# A minibinder for a greasy, positively charged strand face

The site is a strand face that mixes two chemistries. Leucine, valine and phenylalanine side chains offer greasy surface, while arginines and lysines set positive charge among and around them. The neighbouring loops are more polar. A binder has to cover the greasy part without burying charge unanswered, and to place acids where they can meet the cations.

The target is a starvation-inducible protein from Nitrospirota; the sequence used may be one domain of it. The binder is a 74-residue minibinder that makes its contacts through helices 2 and 3. Every structure and outcome here is computed, none is measured, and whether any design really binds is unknown.

Target sequence: MKTFLFLAGFMLLINGCSYAVSRDLVAQSDKSITLQQIQADPARLAGTTVILGGEIIAIRVAKQGTLIEVLERPLDLWGKPKRTVQSGGRFLLLHSRALDTIVFTPGREITAAAQVKGTFEKGLTGEEIEHPLLVTRELKLWERERAADRPIWWDPLHDPHAQPRRE

Starting design, the first reference: MNKHLRAIKENYAKAQAEPDPDMRIDYLLRGILAYFQYIGENPPDAPEADEAEEFHKMAMERLKREMEAEEAAQ

The predicted pose of the binder on its target:
Amino acid sequence: MKTFLFLAGFMLLINGCSYAVSRDLVAQSDKSITLQQIQADPARLAGTTVILGGEIIAIRVAKQGTLIEVLERPLDLWGKPKRTVQSGGRFLLLHSRALDTIVFTPGREITAAAQVKGTFEKGLTGEEIEHPLLVTRELKLWERERAADRPIWWDPLHDPHAQPRRE
Amino acid sequence: MNKHLRAIKENYAKAQAEPDPDMRIDYLLRGILAYFQYIGENPPDAPEADEAEEFHKMAMERLKREMEAEEAAQ
């Protein structure tokens, strides 16, 4: 009886997880394509659907769309950006709808299924660097980690795995 | 004329005249990105803001149709 109830509770916890984007878009995506490959030859990879994610660096909203600059991070098994892994670079997302800038703010984490379209020579922060440009097919915003759920020593500005090199 | 508004209008016109669907999408995207540069540099009540938004709306609507056509052809 007790073991039966314990297993039922455990199964309920497992069933609460789902991938960041729809199974249809996962199936249409080329999972072998990295941000670095897109940066190296965006014309060759144009039209390819990929799954990328990371941290919002900047956002600019119009009535008919939103442009997001993202700091890429590798994704876990659920498609969530890995906070402790070093970024692979930046990319731009064009989303077809106006997003709520109270909700989509710098520092928030997103995952997108998106089509590679090329590069753009200027980001939202004024840097004159080529950024891959992708158009979203689906976009997920991850919930913000609550302070009460973090270890007391944890500091969002301090990443124990992203230490700068000593000079 | 504002340089970004010029880019918005020129790229939209190039997209309208372009027979290659991949190049039409490229022109539309260049104009759309120019609109995002425009609103980053100009207040919403600038004299040219309504015209820039009108072209941007048309570009976004056209891009949606072009991308839907591209997907249907795959």
């Amino acid at each position: 009886m007790k073991t039966f109830l314990f297993l039922a509770g455990f199964m309920l916890l497992i069933n609460g997880c789902s991938y960041a984007v729809s199974r249809d878009l996962v199936a249409q995506s080329d999972k072998s394509i990295t941000l670095q490959q897109i940066q190296a030859d965006p014309a060759r990879l144009a039209g390819t659907t990929v799954i990328l994610g990371g941290e919002i660096i900047a956002i600019r909203v119009a009535k008919q769309g939103t442009l997001i600059e993202v700091l890429e991070r590798p994704l876990d098994l659920w498609g969530k950006p890995k906070r402790t892994v070093q970024s692979g670079g930046r990319f731009l997302l064009l989303h077809s709808r106006a997003l709520d800038t109270i909700v989509f703010t710098p520092g928030r984490e997103i995952t997108a299924a998106a089509q590679v379209k090329g590069t753009f020579e200027k980001g939202l922060t004024g840097e004159e660097i080529e950024h891959p440009l992708l158009v979203t097919r689906e976009l997920k915003l991850w919930e913000r980690e609550r302070a009460a759920d973090r270890p007391i020593w944890w500091d969002p500005l301090h990443d124990p795995h992203a230490q700068p090199r000593r000079e | 004329m504002n340089k970004h508004l010029r880019a918005i209008k020129e790229n939209y016109a190039k997209a309208q005249a372009e027979p290659d669907p991949d190049m039409r999408i490229d022109y539309l995207l260049r104009g759309i990105l120019a609109y995002f540069q425009y609103i980053g540099e100009n207040p919403p009540d600038a004299p040219e803001a309504d015209e820039a938004e009108e072209f941007h709306k048309m570009a976004m609507e056209r891009l949606k149709r072009e991308m839907e056509a591209e997907e249907a052809a795959q």

In the starting model, binder Phe36 on helix 2 covers target Arg60, Ala62, Gly65, Thr66, Leu67 and Leu94, and its backbone hydrogen-bonds to Arg60. Binder Leu29 and Leu33 reach target Leu133. On helix 3, binder Glu70 and Glu71 form salt bridges with target Lys117 and Arg137.

## 1. L29F + F36N + G40V

Variant L29F + F36N + G40V is annotated, by prediction, as strongly affinity-lowering against the reference. All three edits are on helix 2. In the reference, Leu29 lies against target Lys117 and Leu133, Phe36 fills the patch from Arg60 to Leu94, and Gly40 only grazes Arg60. The variant's placement is too uncertain to read new contacts. One likely factor is Asn36, which is small and polar where a large aromatic ring covered greasy surface. The reference stays.

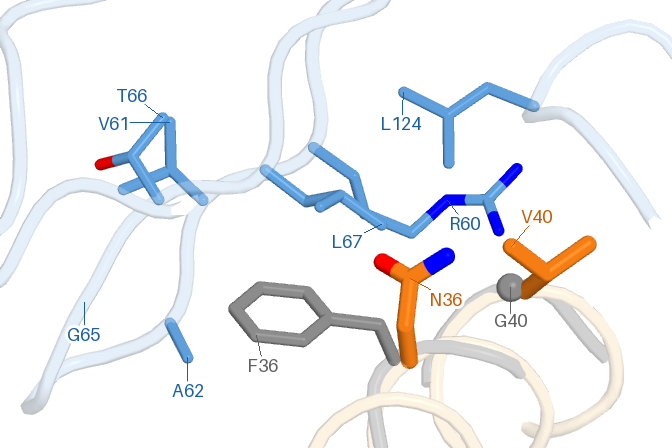
Close-up of F36N and G40V laid onto the reference pose, with the old side chains gray, the new ones orange and target residues including Arg60, Ala62, Thr66 and Leu67 blue. These views use one predicted model apiece and draw its polar contacts as dashes; the discussion ignores those that don't recur across predictions.

## 2. F36L + E53T

F36L + E53T in the binder is expected to lower affinity for the target by a wide margin. Phe36 has the same broad contact patch as before, and Glu53, on helix 3, pairs with target Lys63 in a salt bridge. Leu36 stays greasy but is smaller and lacks the ring; Thr53 has no charge to offer the lysine. The model does not settle on a pose, so the two losses can't be weighed separately. The reference is unchanged.

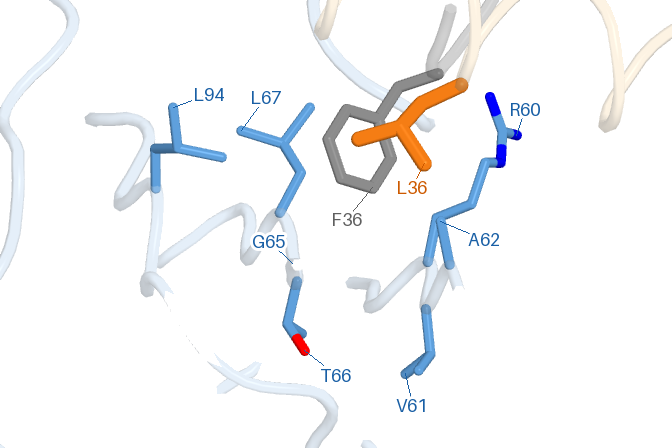
Close-up of F36L with target Arg60, Ala62, Thr66, Leu67 and Leu94.

## 3. F36M + G40Q

Predicted binding verdict, F36M + G40Q in the binder: much worsened. Met36 replaces the ring with a flexible, greasy chain, while Gln40 puts a polar side chain where glycine has none, close to target Arg60. Without a reliable pose, the new contacts are unknown. The result may reflect the loss of the aromatic ring from the patch around target Leu67, but G40Q could contribute too. Neither edit is kept.

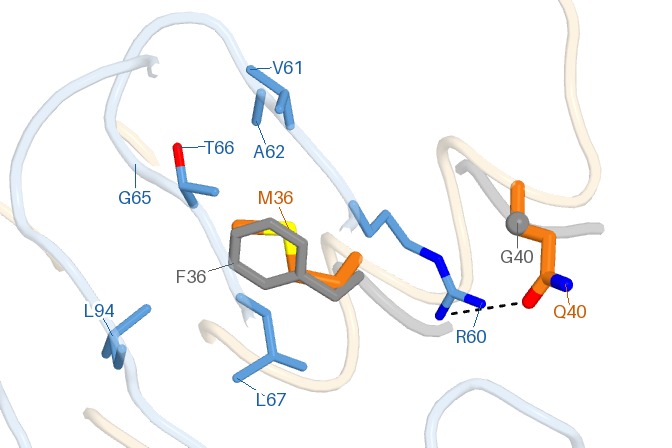
Close-up of F36M and G40Q with target Arg60, Ala62, Thr66, Leu67 and Leu94.

## 4. F36M + M67H

F36M + M67H — predicted call: much worse than the reference. Here the methionine at position 36 comes with an edit on helix 3, where Met67 rests on target Lys117 and Val135. His67 is more polar than methionine and so a less natural partner for the valine. The modelled complex is again unreliable, and the variant does not show which edit matters more. The reference stays.

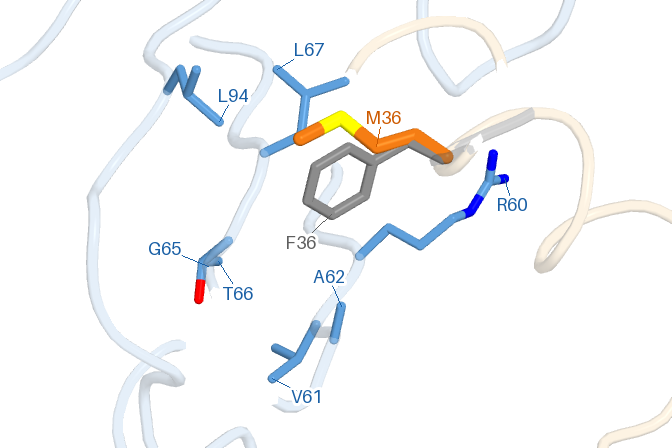
Close-up of F36M laid onto the reference pose, with target Arg60, Ala62, Thr66, Leu67 and Leu94.

## 5. Q37K + I39E + K57P

Predicted annotation for the binder: Q37K + I39E + K57P makes it bind the target much worse. On helix 2, Gln37 lies against target Phe120 and Lys122, and Ile39 against Arg60 and Ala62. On helix 3, Lys57 covers target Gln64. No dependable pose shows what the replacements touch. Proline is poorly suited to the middle of a helix, so K57P may disturb helix 3 itself, though the other two edits remain possible causes. All three are dropped.

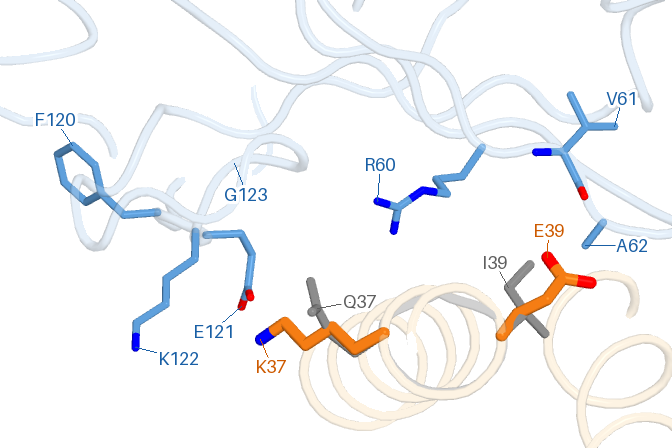
Close-up of I39E and Q37K with target Arg60, Ala62, Phe120, Lys122 and Gly123.

## 6. Y35V + F36L + L63M

Variant Y35V + F36L + L63M is annotated, by prediction, as strongly affinity-lowering. Tyr35 and Phe36 are neighbours on helix 2; the tyrosine covers target Ala62, and the phenylalanine spans its wider patch. Leu63, on helix 3, makes only slight contact with target Leu94. The variant has no trustworthy pose. Two aromatic side chains become smaller aliphatic ones, which plausibly leaves greasy surface less covered, but the share of each edit is unknown. The reference holds.

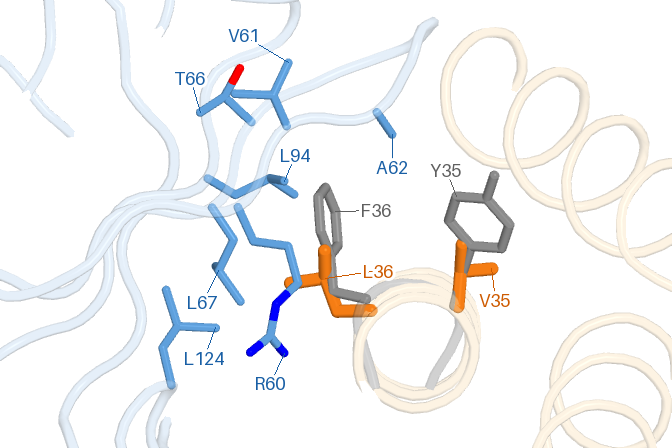
Close-up of F36L and Y35V laid onto the reference pose, with target Arg60, Ala62, Thr66, Leu67 and Leu94.

## 7. G40D + E53D + H56V

G40D + E53D + H56V in the binder is expected to raise affinity for the target. Asp40, on helix 2, forms a salt bridge with target Arg60, which Gly40 only grazed. On helix 3, Asp53 no longer holds Lys63 as Glu53 did, and Val56 brushes Gln64 where the His56 side chain had hydrogen-bonded to its backbone. Phe36 also loses its backbone hydrogen bond to Arg60 and its contacts with Gly65 and Leu94. The new charge pair at position 40 may help, but with so many contacts lost the gain is not clearly explained. All three edits are carried forward in the new reference.

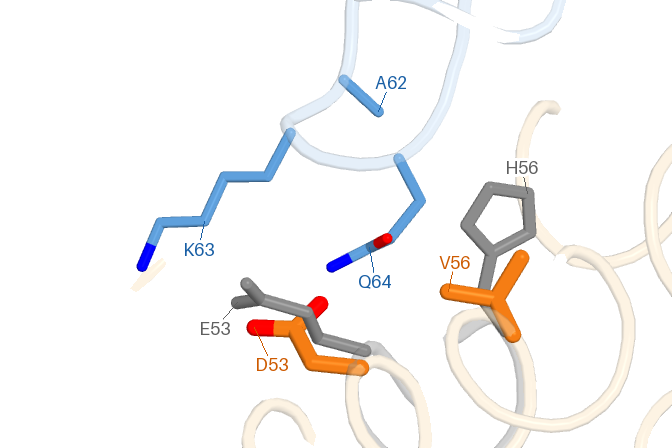
Close-up of H56V and E53D with target Ala62, Lys63 and Gln64.

## 8. I25M + L63I

Predicted binding verdict, I25M + L63I in the binder: worsened. At the start of helix 2, Met25 still lies on target Lys117, as Ile25 did. On helix 3, Ile63 loses the faint contact that Leu63 had with target Leu94. Both edits swap one greasy side chain for another, and these small contact changes do not account well for the drop. The reference stays as it was.

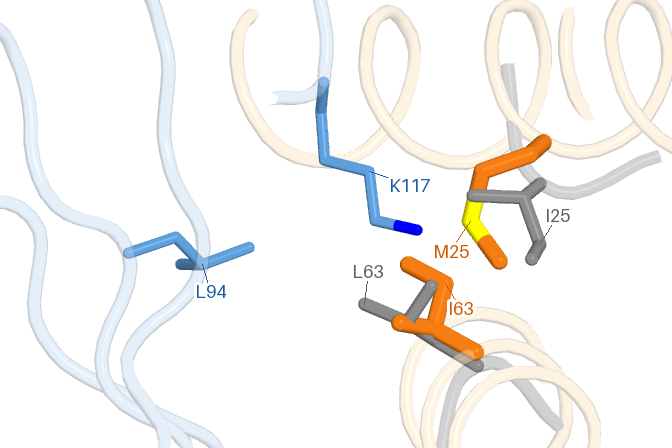
Close-up of I25M and L63I with target Leu94 and Lys117.

## 9. Y35Q + F36N + K57S

Y35Q + F36N + K57S — predicted call: much worse. In the current reference, Tyr35 covers target Ala62, Phe36 covers Arg60, Ala62, Thr66 and Leu67, and Lys57 on helix 3 lies along Gln64. The variant's pose is too doubtful to say what replaces these contacts. Gln35 and Asn36 put two polar side chains where aromatic ones met a partly greasy surface, a probable mismatch, although K57S also removes a long, charged chain. None of the edits is kept.

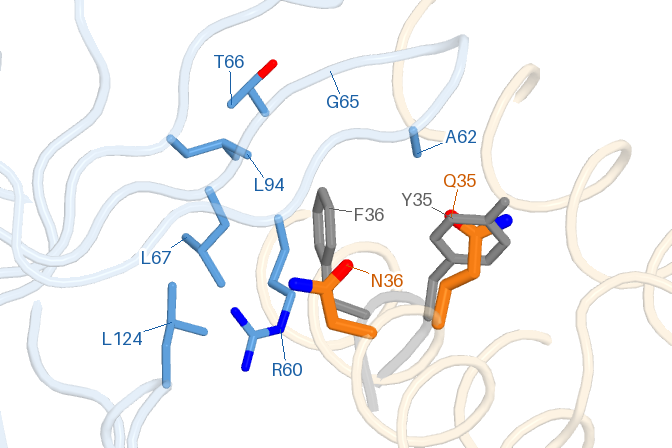
Close-up of F36N and Y35Q laid onto the reference pose, with target Arg60, Ala62, Thr66, Leu67 and Leu94.

## 10. Y35K + Q37S + E71Q

Predicted annotation for the binder: Y35K + Q37S + E71Q makes it bind the target worse. Lys35 still covers target Ala62, but Ser37 is too short to keep the contact Gln37 had with Phe120. On helix 3, Gln71 only grazes target Gln28 and Arg137, where Glu71 held the arginine in a salt bridge; a neutral side chain cannot do that, which may explain part of the loss. New contacts elsewhere, including a salt bridge from binder Asp53 to target Lys63, do not make up for it. The reference is retained.

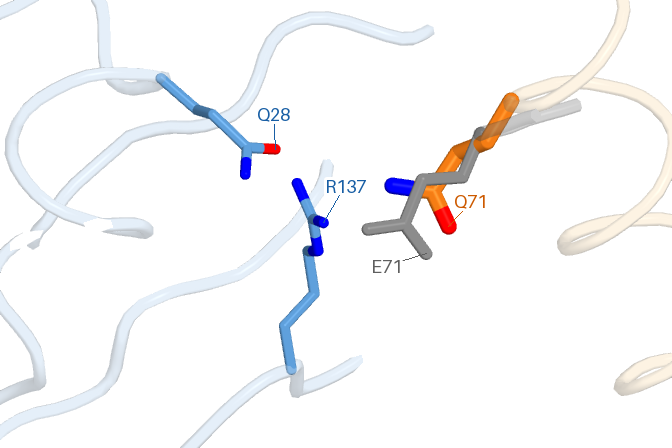
Close-up of E71Q with target Gln28 and Arg137.

## 11. D40N + E70K

Variant D40N + E70K is annotated, by prediction, as strongly affinity-lowering. Asn40 only grazes target Arg60, without the salt bridge of Asp40. On helix 3, Glu70 had paired with target Lys117; Lys70 gives up that bond and makes slight contact with Gly47 instead. Placing a positive charge near a lysine is a likely penalty, but both edits remove a charge pair, so neither can take the whole blame. The reference keeps Asp40 and Glu70.

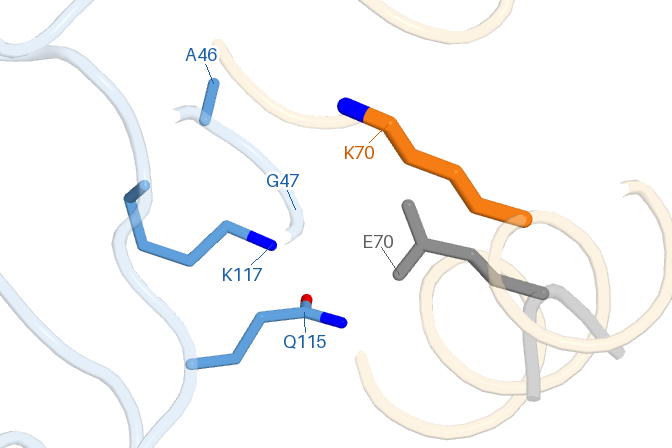
Close-up of E70K with target Ala46, Gly47, Gln115 and Lys117.

## 12. D40G + K57R

D40G + K57R in the binder is expected to raise affinity for the target by a wide margin. Gly40 returns to the starting residue and gives up the salt bridge with target Arg60. On helix 3, Arg57 still covers target Gln64, as Lys57 did, and keeps the positive charge. Nearby, Phe36 regains its backbone hydrogen bond to Arg60 and its contact with Gly65, and Ile39 again lies on Arg60. These recovered contacts may outweigh the lost charge pair, though the variant does not separate the two edits. Both are carried forward, alongside Asp53 and Val56.

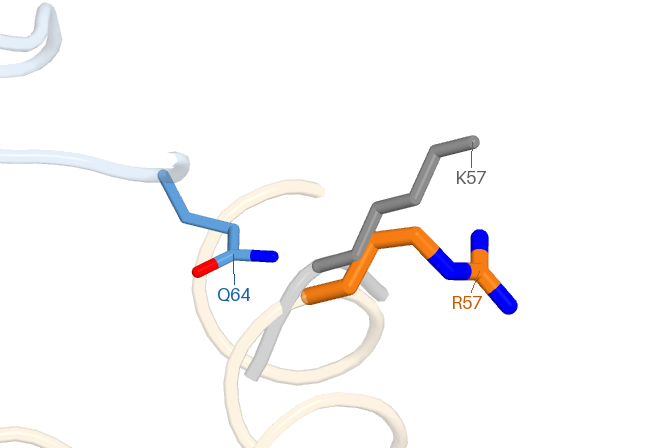
Close-up of K57R with target Gln64.

## 13. L29I + E48D + D53E

Predicted binding verdict, L29I + E48D + D53E in the binder: much worsened. Ile29 keeps target Lys117 but loses Leu133. Position 48 has no steady target contact with either acid. Glu53 regains the salt bridge with target Lys63, where Asp53 only grazed Gln64. Meanwhile, Leu33 loses Phe120 and Leu133, and Met67 loses Lys117. The reduced greasy contact may cost more than the regained charge pair returns, but no single edit can be blamed. The reference stays.

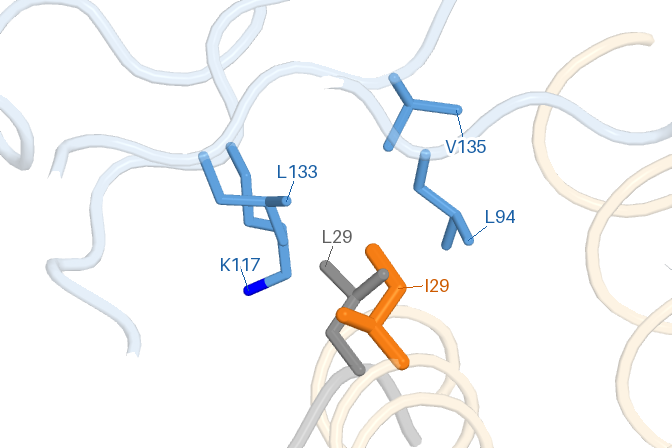
Close-up of L29I with target Leu94, Lys117, Leu133 and Val135.

## 14. L29I + V56H

L29I + V56H — predicted call: better than the reference. Ile29 now lies on target Lys117, Phe120 and Leu133, one residue more than Leu29 reached. On helix 3, His56 restores the side-chain hydrogen bond to the backbone of target Gln64; valine's side chain cannot form one, which may be part of the gain. The same L29I edit sits in the losing variant 13, so its effect depends on its company. Both edits join the reference, which now carries Ile29, Asp53 and Arg57 relative to the starting design.

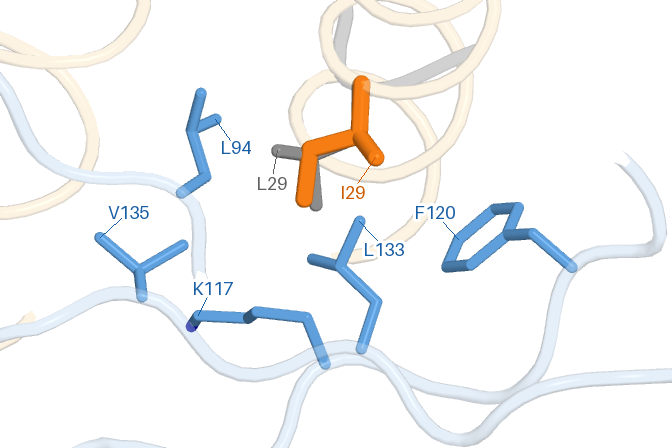
Close-up of L29I with target Leu94, Lys117, Phe120, Leu133 and Val135.

## 15. D26M + I29Q + M60L

Predicted annotation for the binder: D26M + I29Q + M60L makes it bind the target much worse. Asp26 only grazes target Phe120, Ile29 covers Lys117, Phe120 and Leu133, and Met60 on helix 3 lies against Gln64 and Leu94. The variant yields no pose firm enough to compare. Gln29 sets a polar side chain against the greasy Phe120 and Leu133, a plausible cost, but the other edits may share it. The reference is unchanged.

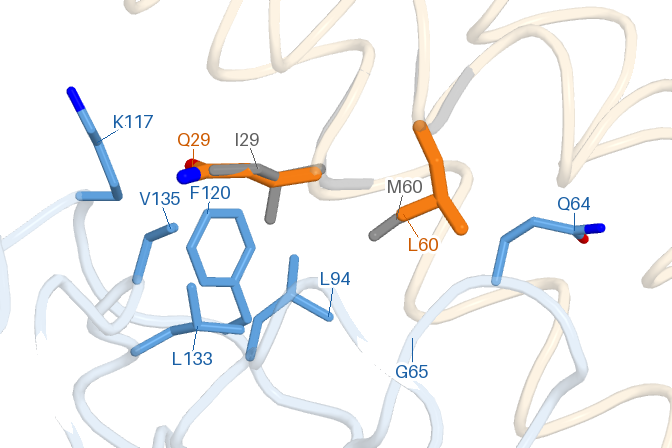
Close-up of I29Q and M60L laid onto the reference pose, with target Gln64, Leu94, Lys117, Phe120 and Leu133.

## 16. I25T + I29L

Variant I25T + I29L is annotated, by prediction, as affinity-preserving. Thr25 still touches target Lys117 despite being more polar than isoleucine. Leu29 keeps Lys117 and Leu133 but gives up Phe120. Leucine and isoleucine are equally greasy and similar in size, which fits the small overall effect. Neither edit is carried forward.

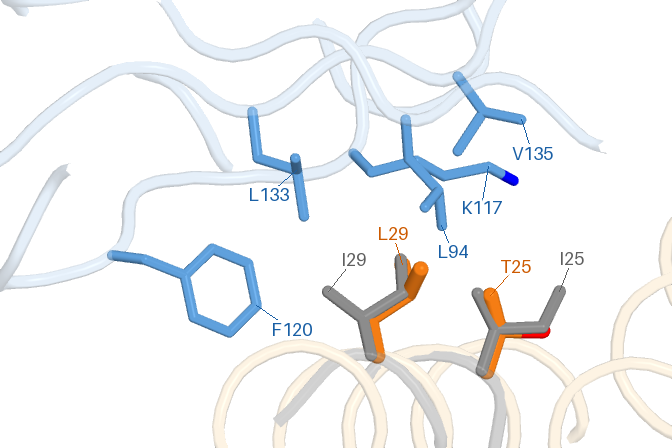
Close-up of I29L and I25T with target Leu94, Lys117, Phe120, Leu133 and Val135.

## The resulting design

The best design is the reference set by variant 14. It differs from the start by L29I, E53D and K57R, is predicted to bind far better, and has a confidently modelled interface.

Final design: MNKHLRAIKENYAKAQAEPDPDMRIDYLIRGILAYFQYIGENPPDAPEADEADEFHRMAMERLKREMEAEEAAQ

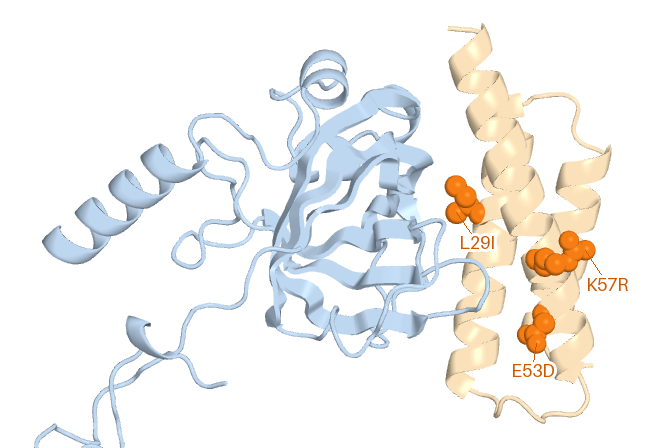
The whole final complex, with the target pale blue, the binder pale orange and the side chains that differ from the start shown as orange spheres.

## What this target wants from a binder

The predictions most consistently favor phenylalanine at position 36, over the patch from target Arg60 to Leu67. Every variant with leucine, methionine or asparagine there falls far behind, although each carries other edits too. Beside it, keep Tyr35 and Ile39, and glycine at 40: aspartate appears in one improved variant, but the return to glycine comes with a larger gain.

Position 29 wants a medium-sized aliphatic side chain facing target Lys117 and Leu133. Isoleucine and leucine both serve; phenylalanine and glutamine appear only in variants that fare far worse. Leu33 and Met67 extend this greasy contact.

On helix 3, acids at 70 and 71 suit target Lys117 and Arg137, and the variants that remove either charge do worse. Histidine at 56 and arginine at 57 suit the stretch around Gln64, while proline and serine at 57 occur only in poor combinations. At 53, aspartate is in the best design, and a salt bridge with Lys63 does not by itself predict a gain.

Avoid shrinking or polarising position 36, placing positive charge near Lys117, and trading greasy contact for one extra charge pair. Because the edits were tested in groups, most of these lessons remain tentative position by position.